# Varying a nanobody against a histidine kinase

The target was a histidine kinase, or possibly one domain of it. Its binding site was largely helical, with additional residues at both ends of the chain.

Target sequence: MKLPIIRQFYQTQTAENLEKTLEVLEAFSEFRGTTEEDLNVAGELITNICGALEVHQNVKNGQPERDALNAFAQKVLGSIDR

Starting nanobody: QVQLVESGGGLVQAGGSLRLSCAASGFRLLGATAAWFRRAPGKEREFVAAINVGDGSTFYTDSVKGRFTISRDHAKNTVSLQMNSLRPEDTAVYYCATRHLITFEDYWGQGTRVTVSA

Here is the predicted structure of the unmutated complex.
Amino acid sequence: MKLPIIRQFYQTQTAENLEKTLEVLEAFSEFRGTTEEDLNVAGELITNICGALEVHQNVKNGQPERDALNAFAQKVLGSIDR
Amino acid sequence: QVQLVESGGGLVQAGGSLRLSCAASGFRLLGATAAWFRRAPGKEREFVAAINVGDGSTFYTDSVKGRFTISRDHAKNTVSLQMNSLRPEDTAVYYCATRHLITFEDYWGQGTRVTVSA
């Protein structure tokens, strides 16, 4: 996860475009011929794009962009609750 | 539709090794954080290890650092826990859990039993 990349996805892409991109990357992850390295890149993109979508939602709900970015990072880095 | 199935548990002597596997069906782990939890007899479930399957970052509870390794396999859509230098206090039912990065919904497996004899 890279916060500067998440910010750039958020700032340059609509939530709709980001959602469609996730669909394509998820389909790609099941294609024949993909390598482990291909899937590592796709997985990093998926993580950063999920972050940008969370920022879109939180900013829409009134949260400042910086706070929304930090909140996503804490959710991903935190442990899964029981 | 969504299912997590753990495997690889069993009985092992102290100092030995086991490898646990968690296979996901009905969704791609690439968009999730995956974790192992364990519950020892008479105790609450505790966190063991986690991995962000997308970017590969890992987290461990202190008592397992250096002994346990969490890893991912994109092609098999699985997460594994390699457990080395096992101790009797590692005896527990081990659970696989996932959290989706968009919905933050949690899914849990049924658990696999690990017994470490002295």

All structures were predicted, and every verdict on binding was computed from them rather than measured. Numbering is sequential along each chain and follows no antibody scheme.

At the start, the nanobody's CDR1 loop lay against target Glu30, Gly43 and Ile46, CDR2 met Met1, Glu44 and Leu77, and CDR3 reached Leu22, Cys50 and Phe72. Framework residues added contacts around target Asn40 and Ile80. Each mutant was made from, and compared with, the best design so far, called the reference.

## 1. Asn52→Tyr

Predicted binding after Asn52→Tyr was worse than that of the reference. In CDR2, Asn52 had only grazed target Thr47 and Val76. Tyrosine packed against target Val76 and Leu77 and hydrogen-bonded to the Leu77 backbone, but nanobody Phe59 lost its own contact with Leu77. The larger ring may have displaced a useful neighbor.

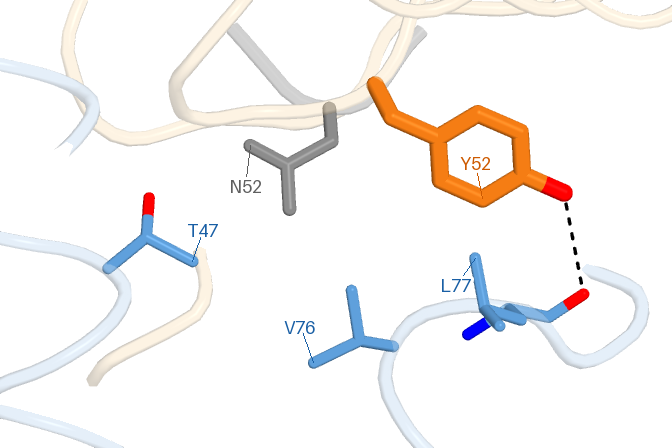
Asn52→Tyr beside target Thr47, Val76 and Leu77, with the old side chain gray, the new one orange and target residues blue. These views use one predicted model apiece and draw its polar contacts as dashes; the text counts only contacts that most of the models share.

## 2. Leu101→Val

The Leu101→Val mutant's predicted affinity decreased sharply. In CDR3, Leu101 had rested on target Thr47 and Cys50, whereas the mutant could not be placed reliably on the target. Valine is shorter and branches nearer the backbone, so it may have fitted this surface poorly.

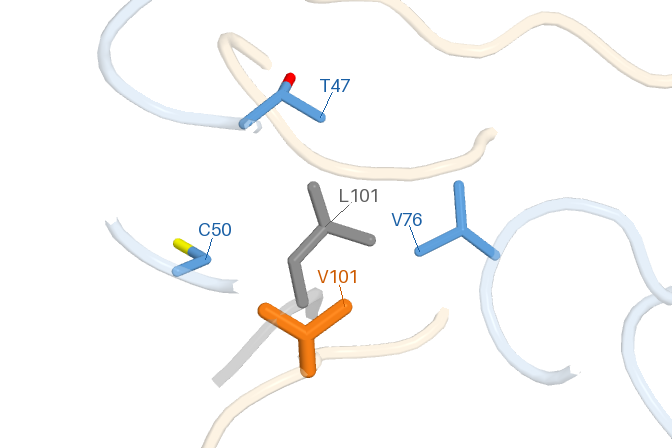
Leu101→Val laid onto the reference pose, with target Thr47, Cys50 and Val76.

## 3. Leu101→Ile

The change Leu101→Ile severely impaired computed binding, and again no dependable model of the complex emerged. Isoleucine matches leucine in size and is similarly hydrophobic, which suggested that side-chain shape mattered against target Thr47 and Cys50.

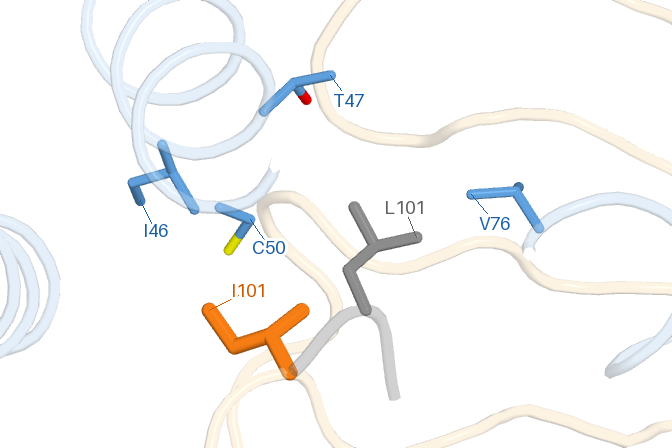
Leu101→Ile with target Ile46, Thr47, Cys50 and Val76.

## 4. Leu101→Glu

Following Leu101→Glu, the complex was predicted to be far less stable, and its geometry was uncertain. Glutamate would presumably have brought a charge, costly to strip of water, where leucine had supplied nonpolar packing. Leu101 was retained.

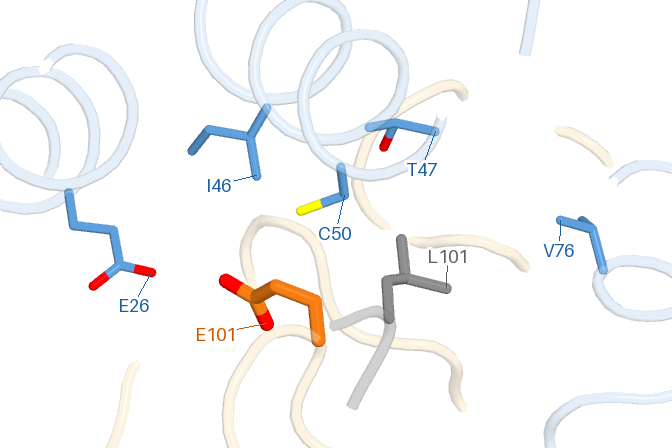
Leu101→Glu with target Glu26, Ile46, Thr47 and Cys50.

## 5. Phe104→Trp

The Phe104→Trp mutant was predicted to be a stronger binder than the reference. This CDR3 position kept its contacts with target Phe72 and Lys75 and extended to Val76, so the broader indole ring probably covered the helix more fully. Elsewhere, nanobody Phe47 and Ala50 replaced Phe37 and Arg99 against target Ile80. The mutant became the reference.

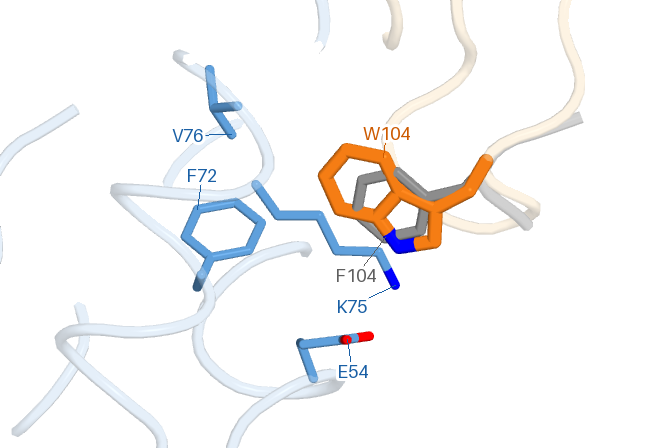
Phe104→Trp with target Phe72, Lys75 and Val76.

## 6. Gly54→Val

Modelled binding after Gly54→Val was far worse than that of the reference. Gly54 in CDR2 had formed a backbone-to-backbone hydrogen bond with target Glu44. The mutant gave no trustworthy arrangement to inspect, but such a close approach may have left no room for valine, or required a conformation that favors glycine.

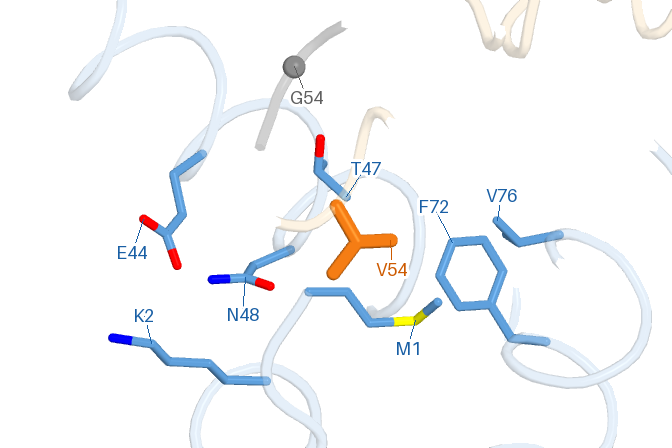
Gly54→Val laid onto the reference pose, with target Met1, Glu44, Thr47 and Asn48.

## 7. Leu30→Ile

The Leu30→Ile mutant's computed affinity increased. In CDR1, isoleucine preserved leucine's packing against target Gly43 and Ile46 and added Ser29. Nanobody Arg28 gained hydrogen bonds to the side chain and backbone of that serine, while nanobody Ile102 reached target Leu53. The altered branching may have seated the loops better. Ile30 was carried forward with Trp104.

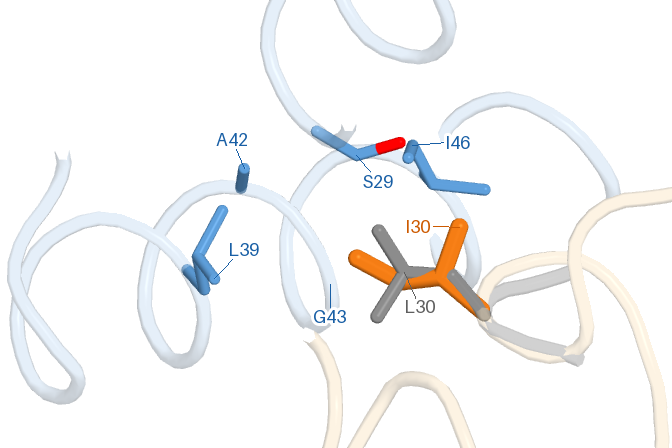
Leu30→Ile with target Ser29, Gly43 and Ile46.

## 8. Arg99→Gly

The change Arg99→Gly greatly impaired predicted binding. Arg99 in CDR3 had lain against target Ser79, and without it the nanobody's placement was uncertain. Glycine removes the side chain and frees the backbone, so both lost packing and a looser loop may have contributed.

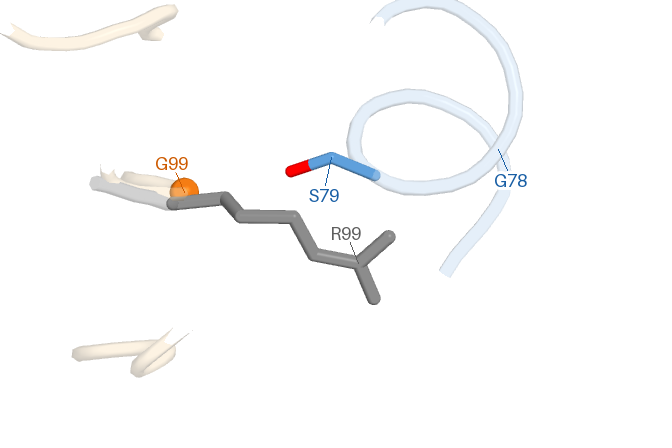
Arg99→Gly with target Gly78 and Ser79.

## 9. Trp104→Arg

Following Trp104→Arg, the modelled complex was less stable. The packing against target Phe72, Lys75 and Val76 disappeared, and arginine placed its positive charge near that of Lys75. Repulsion probably compounded the loss of the aromatic surface.

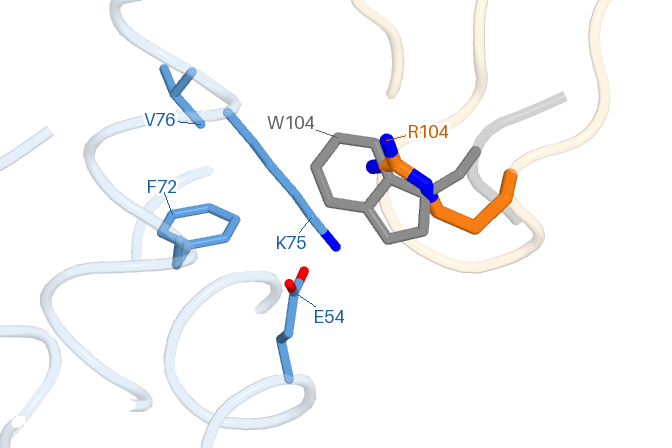
Trp104→Arg with target Phe72, Lys75 and Val76.

## 10. Arg28→Ser

The Arg28→Ser mutant was predicted to be a weaker binder than the reference. Arg28 in CDR1 had hydrogen-bonded to target Ser29 and packed against Glu30, whereas serine scarcely reached either. A long, positive side chain apparently suited this polar, acidic patch better.

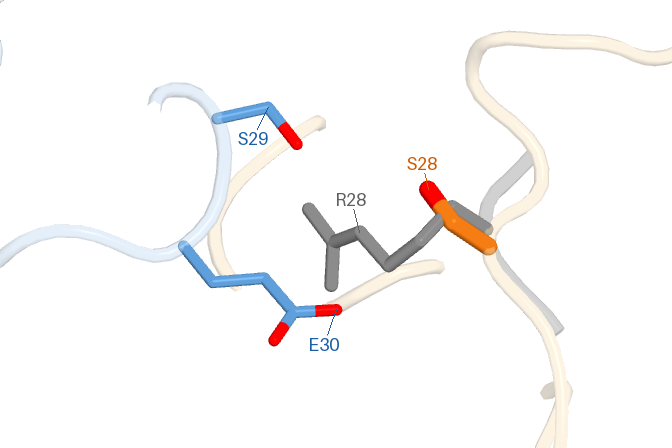
Arg28→Ser with target Ser29 and Glu30.

## 11. Asp55→Leu

Computed binding after Asp55→Leu was much worse than that of the reference. Asp55 in CDR2 had hydrogen-bonded to the backbone of target Met1. Leucine instead packed against target Met1, Glu44 and Thr47, and a hydrogen bond between nanobody Thr33 and target Ser79 was also lost. Nonpolar contact seemed a poor substitute for hydrogen bonding in these partly polar surroundings.

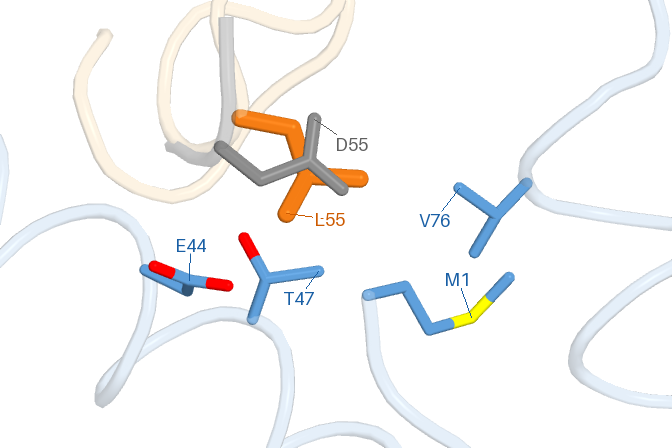
Asp55→Leu with target Met1, Glu44 and Thr47.

## 12. Ile30→Met

The Ile30→Met mutant's predicted affinity was essentially maintained. Methionine kept the contacts with target Ser29, Gly43 and Ile46 and extended to Leu39 and Ala42. The cost of ordering a more flexible side chain may have offset the added packing. Ile30 remained in the reference.

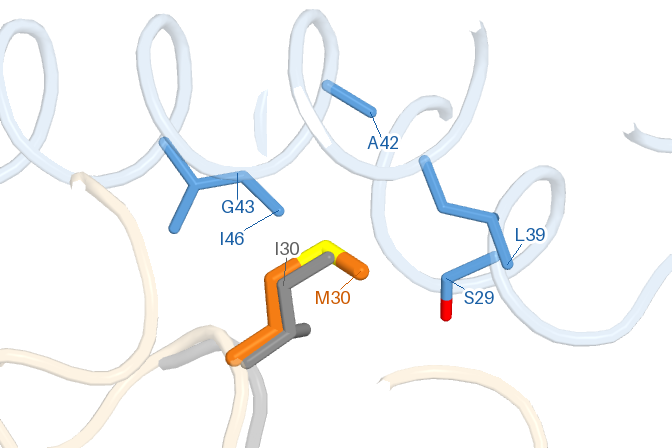
Ile30→Met with target Ser29, Leu39, Ala42, Gly43 and Ile46.

## 13. Asp106→Arg

The change Asp106→Arg enhanced modelled binding. Asp106 in CDR3 had made no persistent contact, but arginine hydrogen-bonded to the backbone of Arg82, the target's last residue. Nanobody Arg99 also bonded to that backbone, and framework Phe37 and Phe47 gained packing against target Asp81. A long hydrogen-bond donor probably helped secure the target's tail. Arg106 joined Ile30 and Trp104 in the reference.

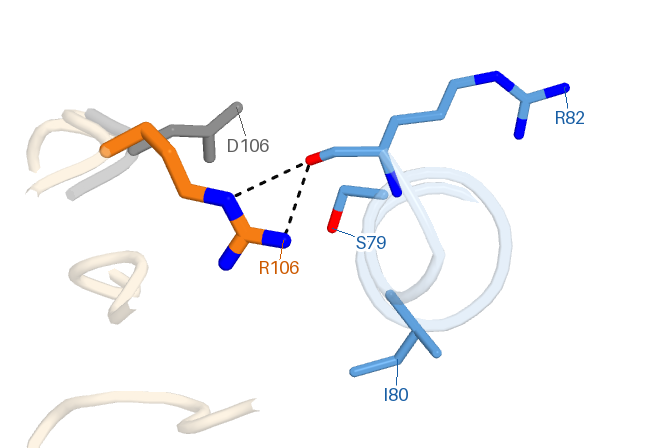
Asp106→Arg with target Ser79, Ile80 and Arg82.

## 14. Arg106→Leu

Following Arg106→Leu, the complex was computed to be much less stable. Leucine, whose side chain cannot form hydrogen bonds, found no lasting contact. The bonds from nanobody positions 106 and 99 to target Arg82 vanished, and nanobody Trp104 shifted off target Phe72 and Val76 toward Ser79. The disturbance thus appeared to spread through CDR3.

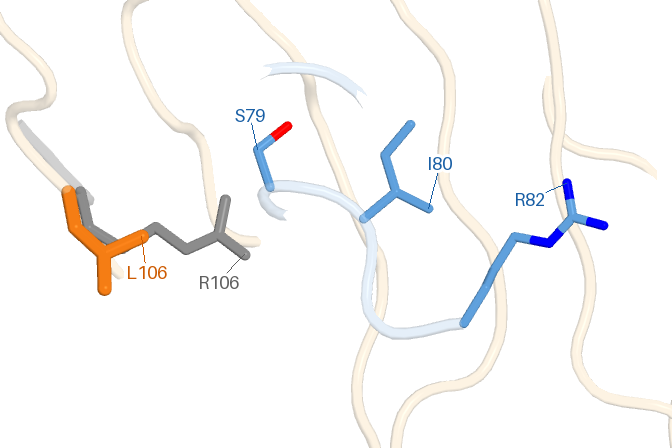
Arg106→Leu with target Ser79, Ile80 and Arg82.

## 15. Trp104→Tyr

The Trp104→Tyr mutant was a weaker binder than the reference in the predictions. Tyrosine packed against target Lys75 and hydrogen-bonded to it, but gave up Phe72 and Val76. Nanobody Arg99 also lost its hold on target Ser79 and Arg82. The new polar bond apparently could not replace the indole's broad hydrophobic contact.

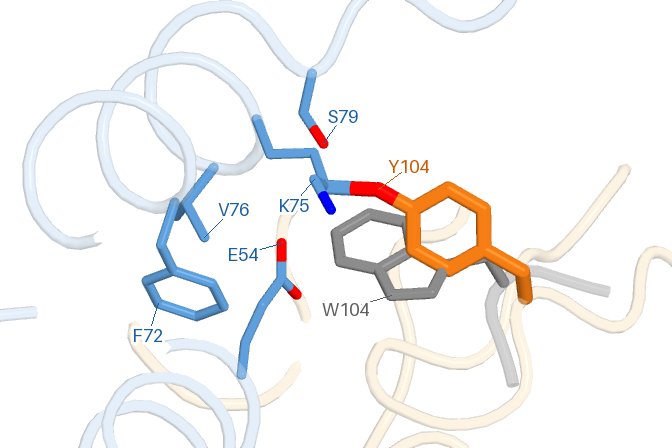
Trp104→Tyr with target Phe72, Lys75, Val76 and Ser79.

## 16. Ile102→Arg

Predicted binding after Ile102→Arg was on par with that of the reference. At this CDR3 position, arginine preserved the packing against target Leu22, Cys50 and Leu53 and added a salt bridge to Glu54. Its aliphatic stem probably stood in for isoleucine, while the bridge may only have repaid the cost of desolvating the charges. Ile102 was kept.

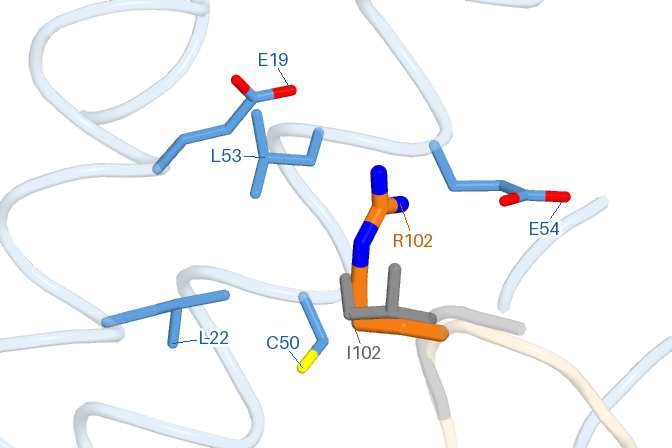
Ile102→Arg with target Leu22, Cys50, Leu53 and Glu54.

## 17. Arg106→Thr

The Arg106→Thr mutant's modelled affinity decreased. Threonine made no consistent target contact, and neither it nor nanobody Arg99 bonded to the backbone of target Arg82. Although threonine can donate a hydrogen bond, it was probably too short to do so here. Arg106 stayed.

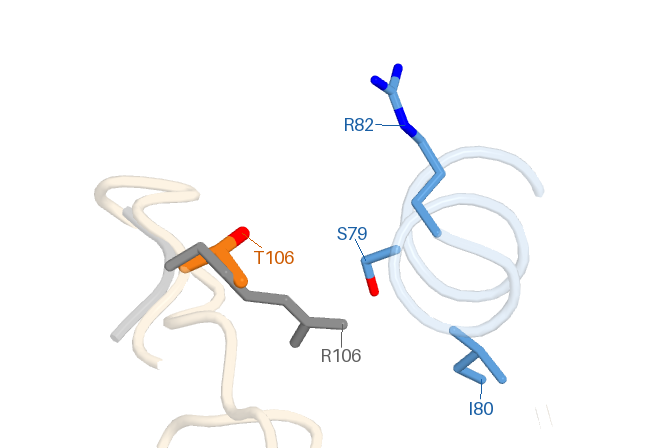
Arg106→Thr with target Ser79, Ile80 and Arg82.

## The final design and the target's preferences

The best design was mutant 13, which carried Leu30→Ile/Phe104→Trp/Asp106→Arg. It was predicted to bind far better than the starting nanobody, and its interface was modelled with confidence.

Final sequence: QVQLVESGGGLVQAGGSLRLSCAASGFRLIGATAAWFRRAPGKEREFVAAINVGDGSTFYTDSVKGRFTISRDHAKNTVSLQMNSLRPEDTAVYYCATRHLITWERYWGQGTRVTVSA

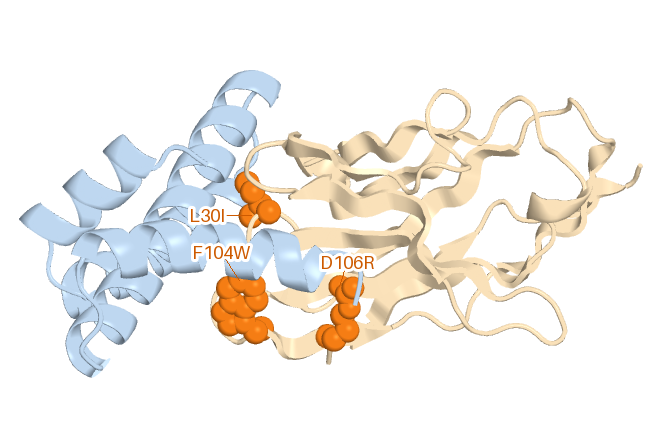
The final complex, with the target pale blue, the nanobody pale orange and the side chains from Leu30→Ile/Phe104→Trp/Asp106→Arg as orange spheres.

Against the target's helices, the predictions favored hydrophobic side chains of particular shapes: leucine at nanobody position 101 on target Cys50, and tryptophan at 104 across target Phe72, Lys75 and Val76. Other positions allowed some choice. Isoleucine and methionine served about equally at nanobody position 30, as did isoleucine and arginine at 102.

Around this packing, the predictions favored hydrogen bonds to the target's backbone. Long arginine side chains at nanobody positions 28, 99 and 106 reached target Ser29 or Arg82, while nanobody Gly54 and Asp55 engaged target Glu44 and Met1, respectively.

The changes to avoid in the nanobody, by these predictions, were β-branching or negative charge at 101, added bulk at 52 or 54, leucine at 55, arginine or tyrosine at 104, and shorter replacements for Arg28, Arg99 or Arg106. Added contact alone was an unreliable guide, since several mutants touched more of the target at the changed position without any predicted gain in binding.